The target is a DUF2087 domain-containing protein from a Dehalococcoidia bacterium.

Target sequence: MTTQPNRPEEHIEDPVAALHQRARQLDRLLDDRGRVVRWPKRHKHRQLILDYLIEHIEPRQVMTEREVGALLDSLHTFRDVPLLRRCLVDEGMLERKRDGSAYWRPHRA

Starting nanobody, numbered sequentially: DVQLQESGGGLVQAGGSLRLSCAASGSISLLFFMGWWRQAPGKEREFVARIIFDGRKYLADSVKGRFTISIDSAENTLALQMNRLKPEDTAVYYCFAYSSRFYWGQGTQVTVSS

Predicted complex (target, then binder):
Amino acid sequence: MTTQPNRPEEHIEDPVAALHQRARQLDRLLDDRGRVVRWPKRHKHRQLILDYLIEHIEPRQVMTEREVGALLDSLHTFRDVPLLRRCLVDEGMLERKRDGSAYWRPHRA
Amino acid sequence: DVQLQESGGGLVQAGGSLRLSCAASGSISLLFFMGWWRQAPGKEREFVARIIFDGRKYLADSVKGRFTISIDSAENTLALQMNRLKPEDTAVYYCFAYSSRFYWGQGTQVTVSS
């Protein structure tokens, strides 16, 4: 039984369909082992990759630069760990000490 | 928010089988994909298997032919059937899911003795 207490204007997007489109776009950037296969041109697709990568780090996990590098290396195929690490830091998704000895996810979501 | 809870881990002899389950707190029909990662002591996390809402399945080469991933919509669970287990399969197995963000379970230990 479908209930529509408020009829949206015709330009309001279906949030479930939008979610599935976003997730499908991410899936096209992964190989059959879950590794990111390219660094795309569009920012929104790059953001999908960064969102995917950061979730492999637990919120309370603290890692060295070497450990972050090894993790990122295992999650992509185009051999550019410095790019991915820099993007995660630049986007505020990963924080670090000035000397690079420790990396962690910030609490601010 | 989706919460994931793994079960079915344990100790098994080489050549044996185990079935892992991952229960989700919300309807799994709203998730784009679900899957399993594993991590052995002293090793990096390793992708095991993923299933997409449209039925496509992806398995790591190291487990192809031995592991099967499936969704049980009636039980609202993701399953991993693991056959012909080897000592190399010993790890903590983590359920994961994606919709608008990733959700991770707490892990279940699988130990395969020789």

All structures, and all gains, losses and neutral effects, are computed rather than measured.

The first trial introduces L59I in the binder's CDR2 and R101N in CDR3. The starting design has no reliable pose, so its contacts are unknown. With both mutations in place, predicted binding is weaker. The variant also lacks a dependable pose, leaving the decline unexplained, and the starting design remains the parent, the best design so far.

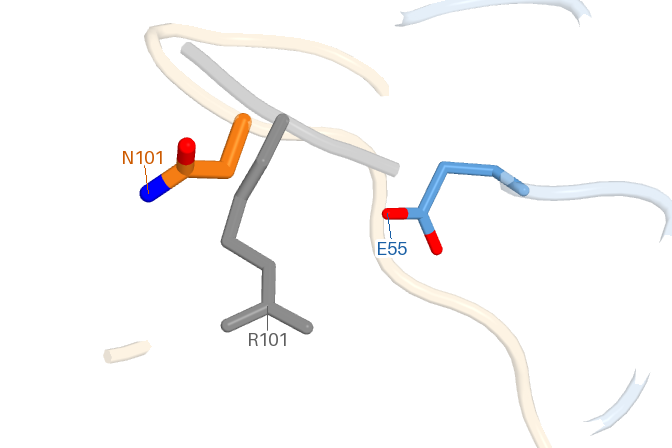
R101N with target Glu55; close-ups show old side chains in gray, new ones in orange and target residues in blue. Each close-up shows one of several predicted models, with close polar atoms joined by dashes; the discussion ignores those that don't recur across predictions.

Given Y58L in CDR2 and S100F in CDR3, the binder is expected to bind worse. Both mutations remove a hydroxyl and leave a nonpolar side chain, but no contacts can be assigned.

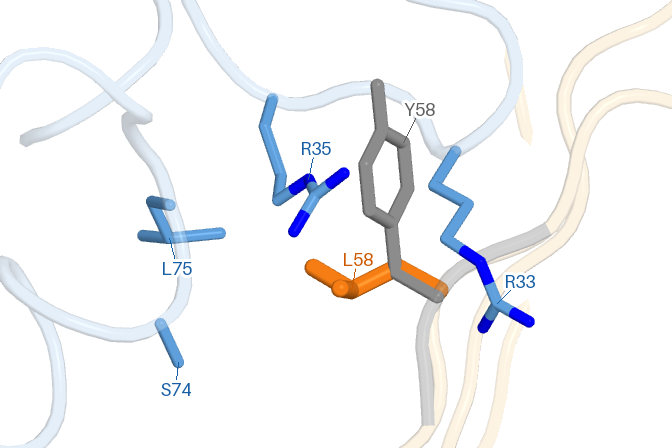
Y58L with target Arg33, Arg35, Ser74 and Leu75, the parent superposed on the variant's pose.

For F32N in CDR1 and R50T in CDR2, the predicted direction of binding is downward. Small polar groups replace an aromatic ring and a positive charge, and either loss could matter.

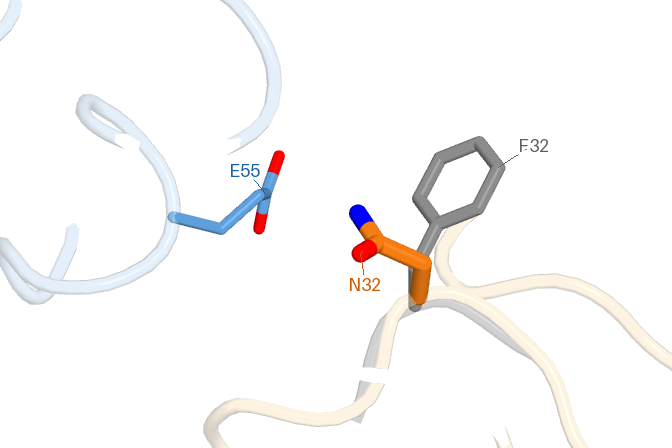
F32N with target Glu55, the parent superposed on the variant's pose.

The R50V and R56Y variant replaces two CDR2 arginines of the same parent. It is the weaker binder in the model. Both replacements of Arg50 thus accompany declines, although neither is tested alone.

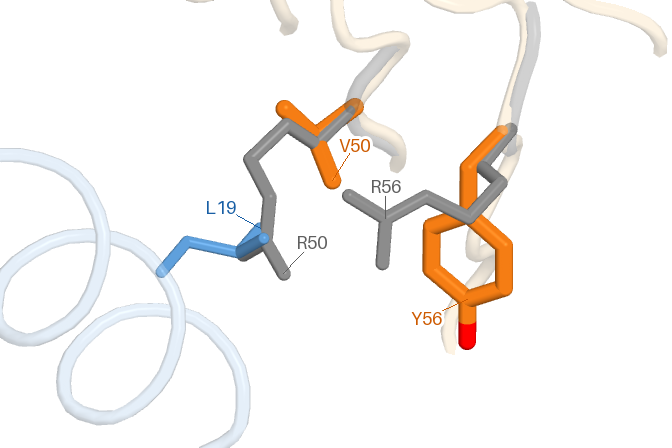
R50V and R56Y with target Leu19, the parent superposed on the variant's pose.

Taken together, Y58F in CDR2 and Y98D in CDR3 appear to disfavor predicted binding. Exchanging a ring for a carboxylate is more drastic than removing a hydroxyl, but the pose is too uncertain to implicate either.

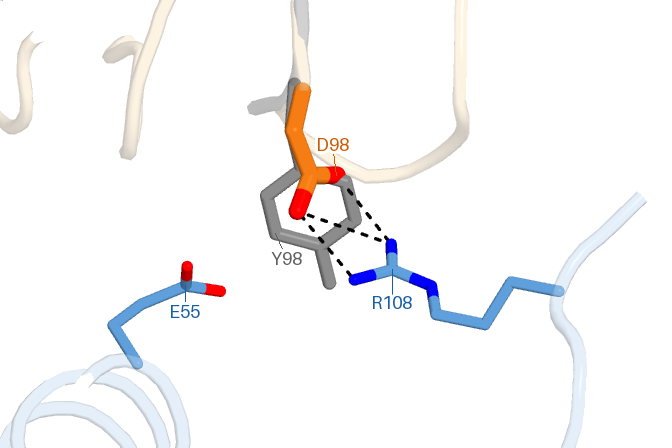
Y98D with target Glu55 and Arg108, the parent superposed on the variant's pose.

With S99M and F102R in place in CDR3, the binder is predicted to bind worse. Its placement remains unresolved, and the starting design is still the parent.

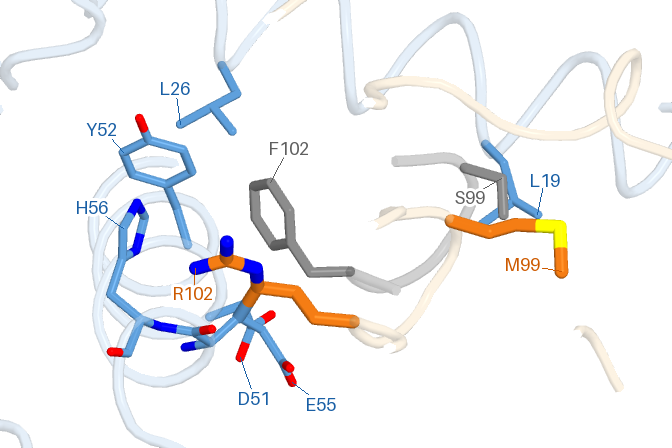
S99M and F102R with target Leu19, Leu26, Asp51, Tyr52, Glu55 and His56.

If given R56D and K57T in CDR2, the binder is expected to bind better, and this variant becomes the parent. A credible pose emerges, yet neither new residue touches the target consistently, so direct contacts do not explain the gain.

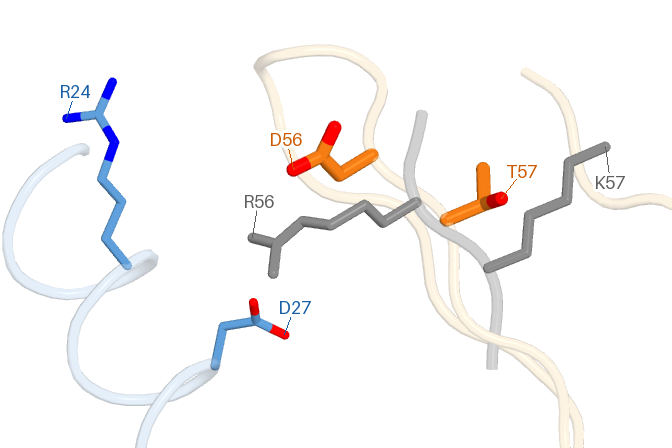
R56D and K57T with target Arg24 and Asp27.

F32Y and F53V alter binder Phe32, which lies against target Leu19 and His20, and CDR2 Phe53, against target His20 and Arg24. Predicted binding shows essentially no change, and the parent stays. As the pose shifts, Tyr32 meets target Leu19, Ala23 and Leu26 and hydrogen-bonds to Arg22, while Val53 keeps only His20. Binder Asp54 gains a salt bridge to target Arg24, but binder Phe33 and Trp37 lose packing. Gains and losses may cancel.

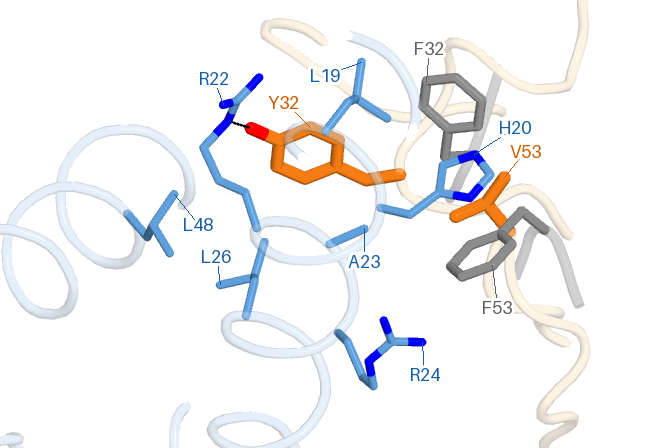
F32Y and F53V with target Leu19, His20, Arg22, Ala23, Arg24 and Leu26.

The L59Y and S99G variant changes residues that only graze target Asp32 and Leu19, respectively. It is predicted to be much the weaker binder and loses its defined pose. Such light contacts explain little; altered loop conformation is one possibility.

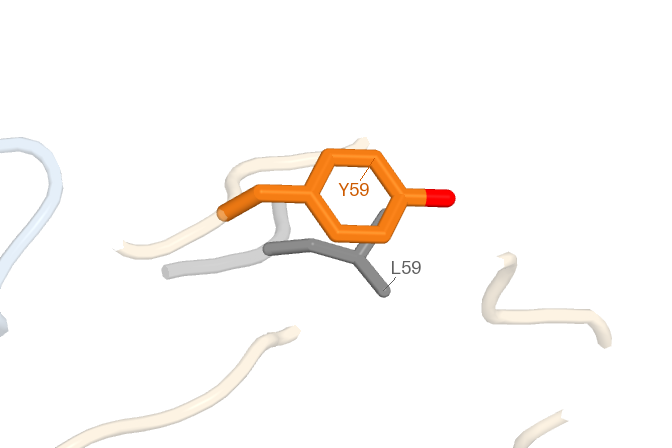
L59Y, with no target residue near enough to draw.

I52P replaces a CDR2 isoleucine resting on target Asp27, and S99H the serine brushing target Leu19. Together they appear to disfavor predicted binding strongly. No reliable pose remains. Proline may distort CDR2, although the histidine could also be responsible.

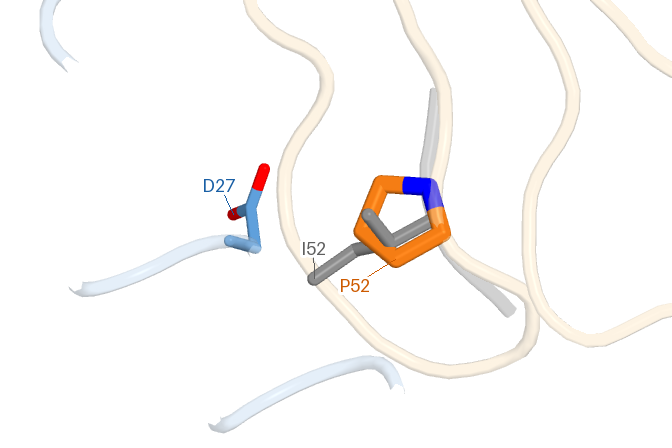
I52P with target Asp27.

D56R and Y58G replace binder Asp56, which has no steady partner, and Tyr58, which lies against and hydrogen-bonds to target Asp27. With both in place, modelled binding improves, and both are carried forward. The restored Arg56 forms a salt bridge with Asp27, while Gly58 skims target Asp32. The pose shifts, with binder Phe32 taking over target Leu26 from Phe33. Charge pairing may help, as may the room left by the tyrosine.

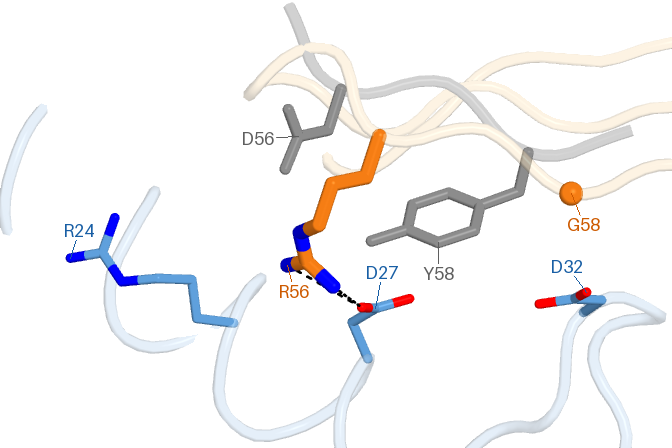
D56R and Y58G with target Arg24, Asp27 and Asp32.

F53H changes the ring covering target His20, Ala23 and Arg24, and G58K the glycine beside target Asp32. Given these, the binder is expected to bind far worse. His53 retains His20 and hydrogen-bonds to Arg24 but loses Ala23, while Lys58 makes only glancing contacts. In the shifted pose, binder Phe32 leaves target Leu19, Arg22 and Leu26. Lost packing along this helix may outweigh the contacts gained.

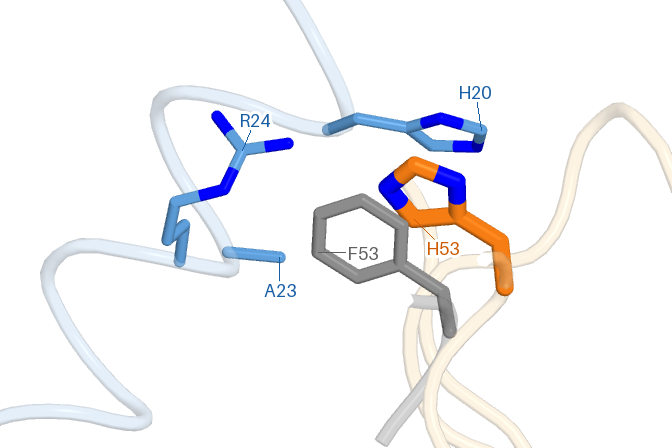
F53H with target His20, Ala23 and Arg24.

L30M alters a CDR1 leucine lightly touching target Val16 and Leu19, and Y98K a tyrosine set against target Leu26, Tyr52 and Glu55. The predicted direction is sharply downward. The pose becomes uncertain. As with Y98D, a charged side chain may substitute poorly for the ring, though neither mutation is isolated.

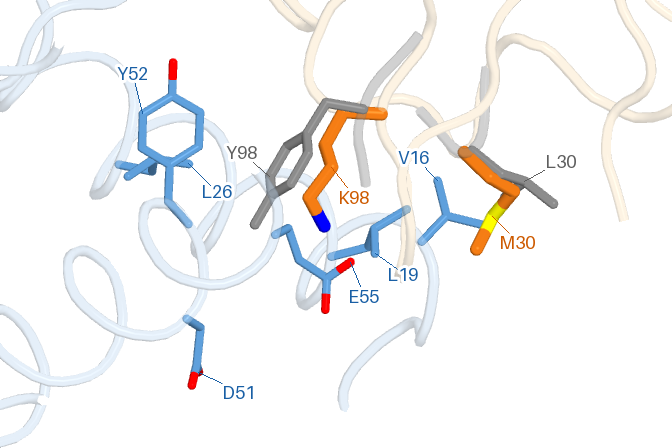
L30M and Y98K with target Val16, Leu19, Leu26, Asp51, Tyr52 and Glu55, the variant superposed on the parent's pose.

The F32A and R101I variant replaces binder Phe32, which contacts target Leu19, Arg22, Ala23 and Leu26, and binder Arg101, which rests on target Glu55. It is the stronger binder by prediction and becomes the parent. Ala32 keeps only Leu19, and Ile101 has no stable contact. The binder resettles: Phe33 gains target Leu26 and Asp27, framework Trp37 gains target Gly34, and Tyr98 leaves target Leu26 and Tyr52. A smaller residue 32 may let its neighbor fit the helix better.

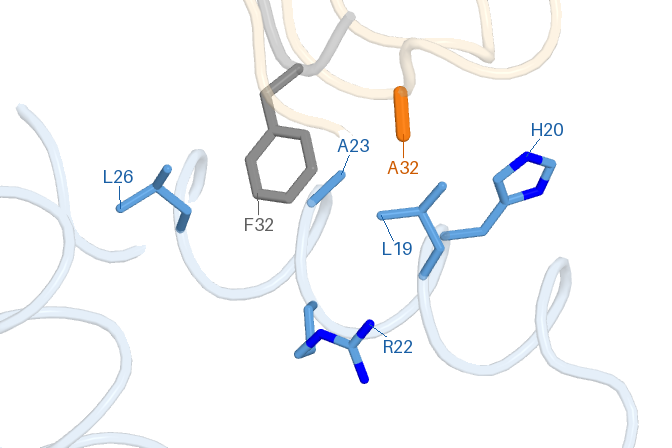
F32A with target Leu19, His20, Arg22, Ala23 and Leu26.

F53L and S99P replace the ring spanning target His20, Ala23 and Arg24 and the serine grazing target Leu19. Jointly they appear to disfavor computed binding greatly. Leu53 holds only His20, Pro99 still grazes Leu19, and binder Tyr98 loses that leucine. Reduced coverage at position 53 may contribute, but valine was tolerated there alongside F32Y, so a proline constraint on CDR3 is also plausible.

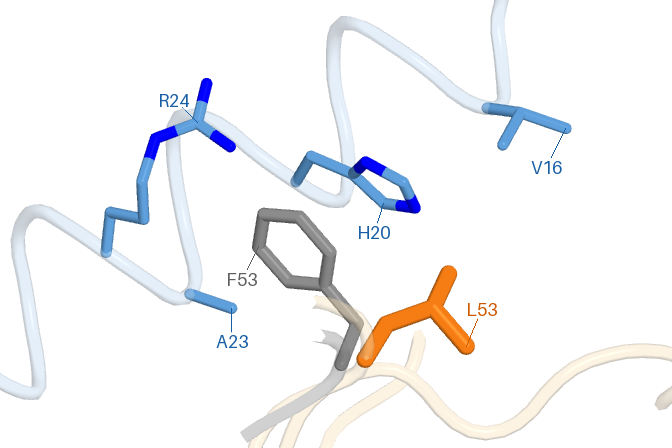
F53L with target Val16, His20, Ala23 and Arg24.

L30S and I101R change a leucine in marginal contact with target Leu19 and an isoleucine without a steady partner. With both in place, the binder is predicted to bind better, and both are kept. Ser30 remains marginal, whereas Arg101 forms a salt bridge with target Glu55, despite the like charge of target Arg105 nearby. Binder Phe102 and Trp104 gain target Leu48 and His56, respectively. The ion pair plausibly helps, which suggests, without isolating it, that F32A drove the earlier gain.

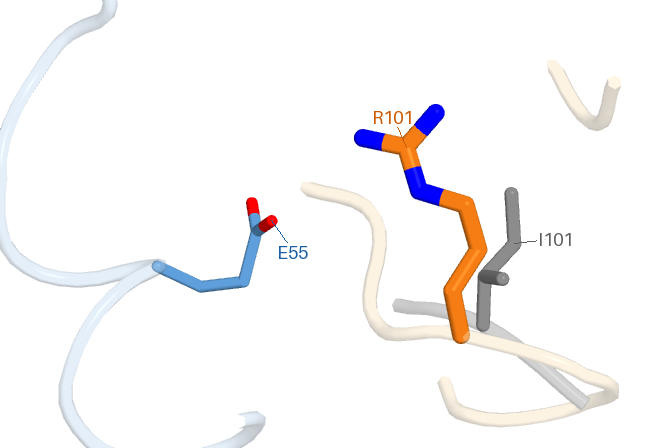
I101R with target Glu55.

This variant is the best overall, with a confidently modelled interface and far better predicted binding than the start. Arg56 and Arg101 having reverted, its net mutations are L30S, F32A, K57T and Y58G.

Final sequence: DVQLQESGGGLVQAGGSLRLSCAASGSISSLAFMGWWRQAPGKEREFVARIIFDGRTGLADSVKGRFTISIDSAENTLALQMNRLKPEDTAVYYCFAYSSRFYWGQGTQVTVSS

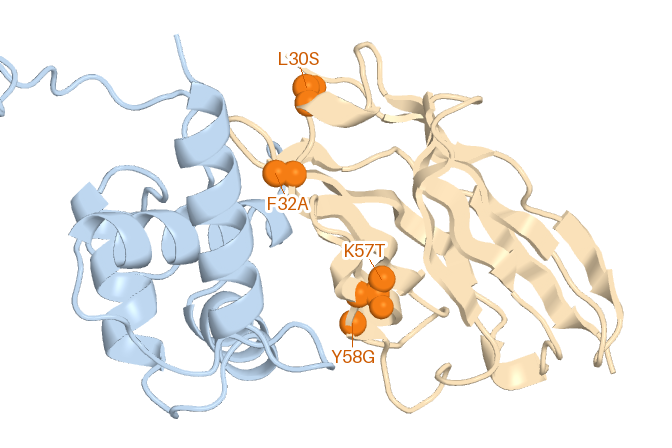
The final complex, with the target pale blue, the binder pale orange and side chains differing from the start as orange spheres.

The predictions favor a binder that lays aromatic side chains across the target's helices: Phe33 on target Leu26, Asp27 and Leu30; Phe53 on His20, Ala23 and Arg24; Tyr98 on Leu19, Arg22 and Leu48; and Phe102 on Leu26, Leu48, Asp51, Tyr52 and Glu55. The binder's Ile52 and framework Trp37, Phe47 and Trp104 extend this surface, while its Arg50 and Arg101 pair with target Asp27 and Glu55, respectively.

Around this core, the predictions favor small residues at binder positions 30, 32 and 58, and threonine at 57. They disfavor variants with charges at 98 or 102, proline at 52, or replacements of Arg50, Leu59 or Ser99, and no replacement of Phe53 brings a predicted gain. Because every trial pairs two mutations, these single-position preferences remain inferences.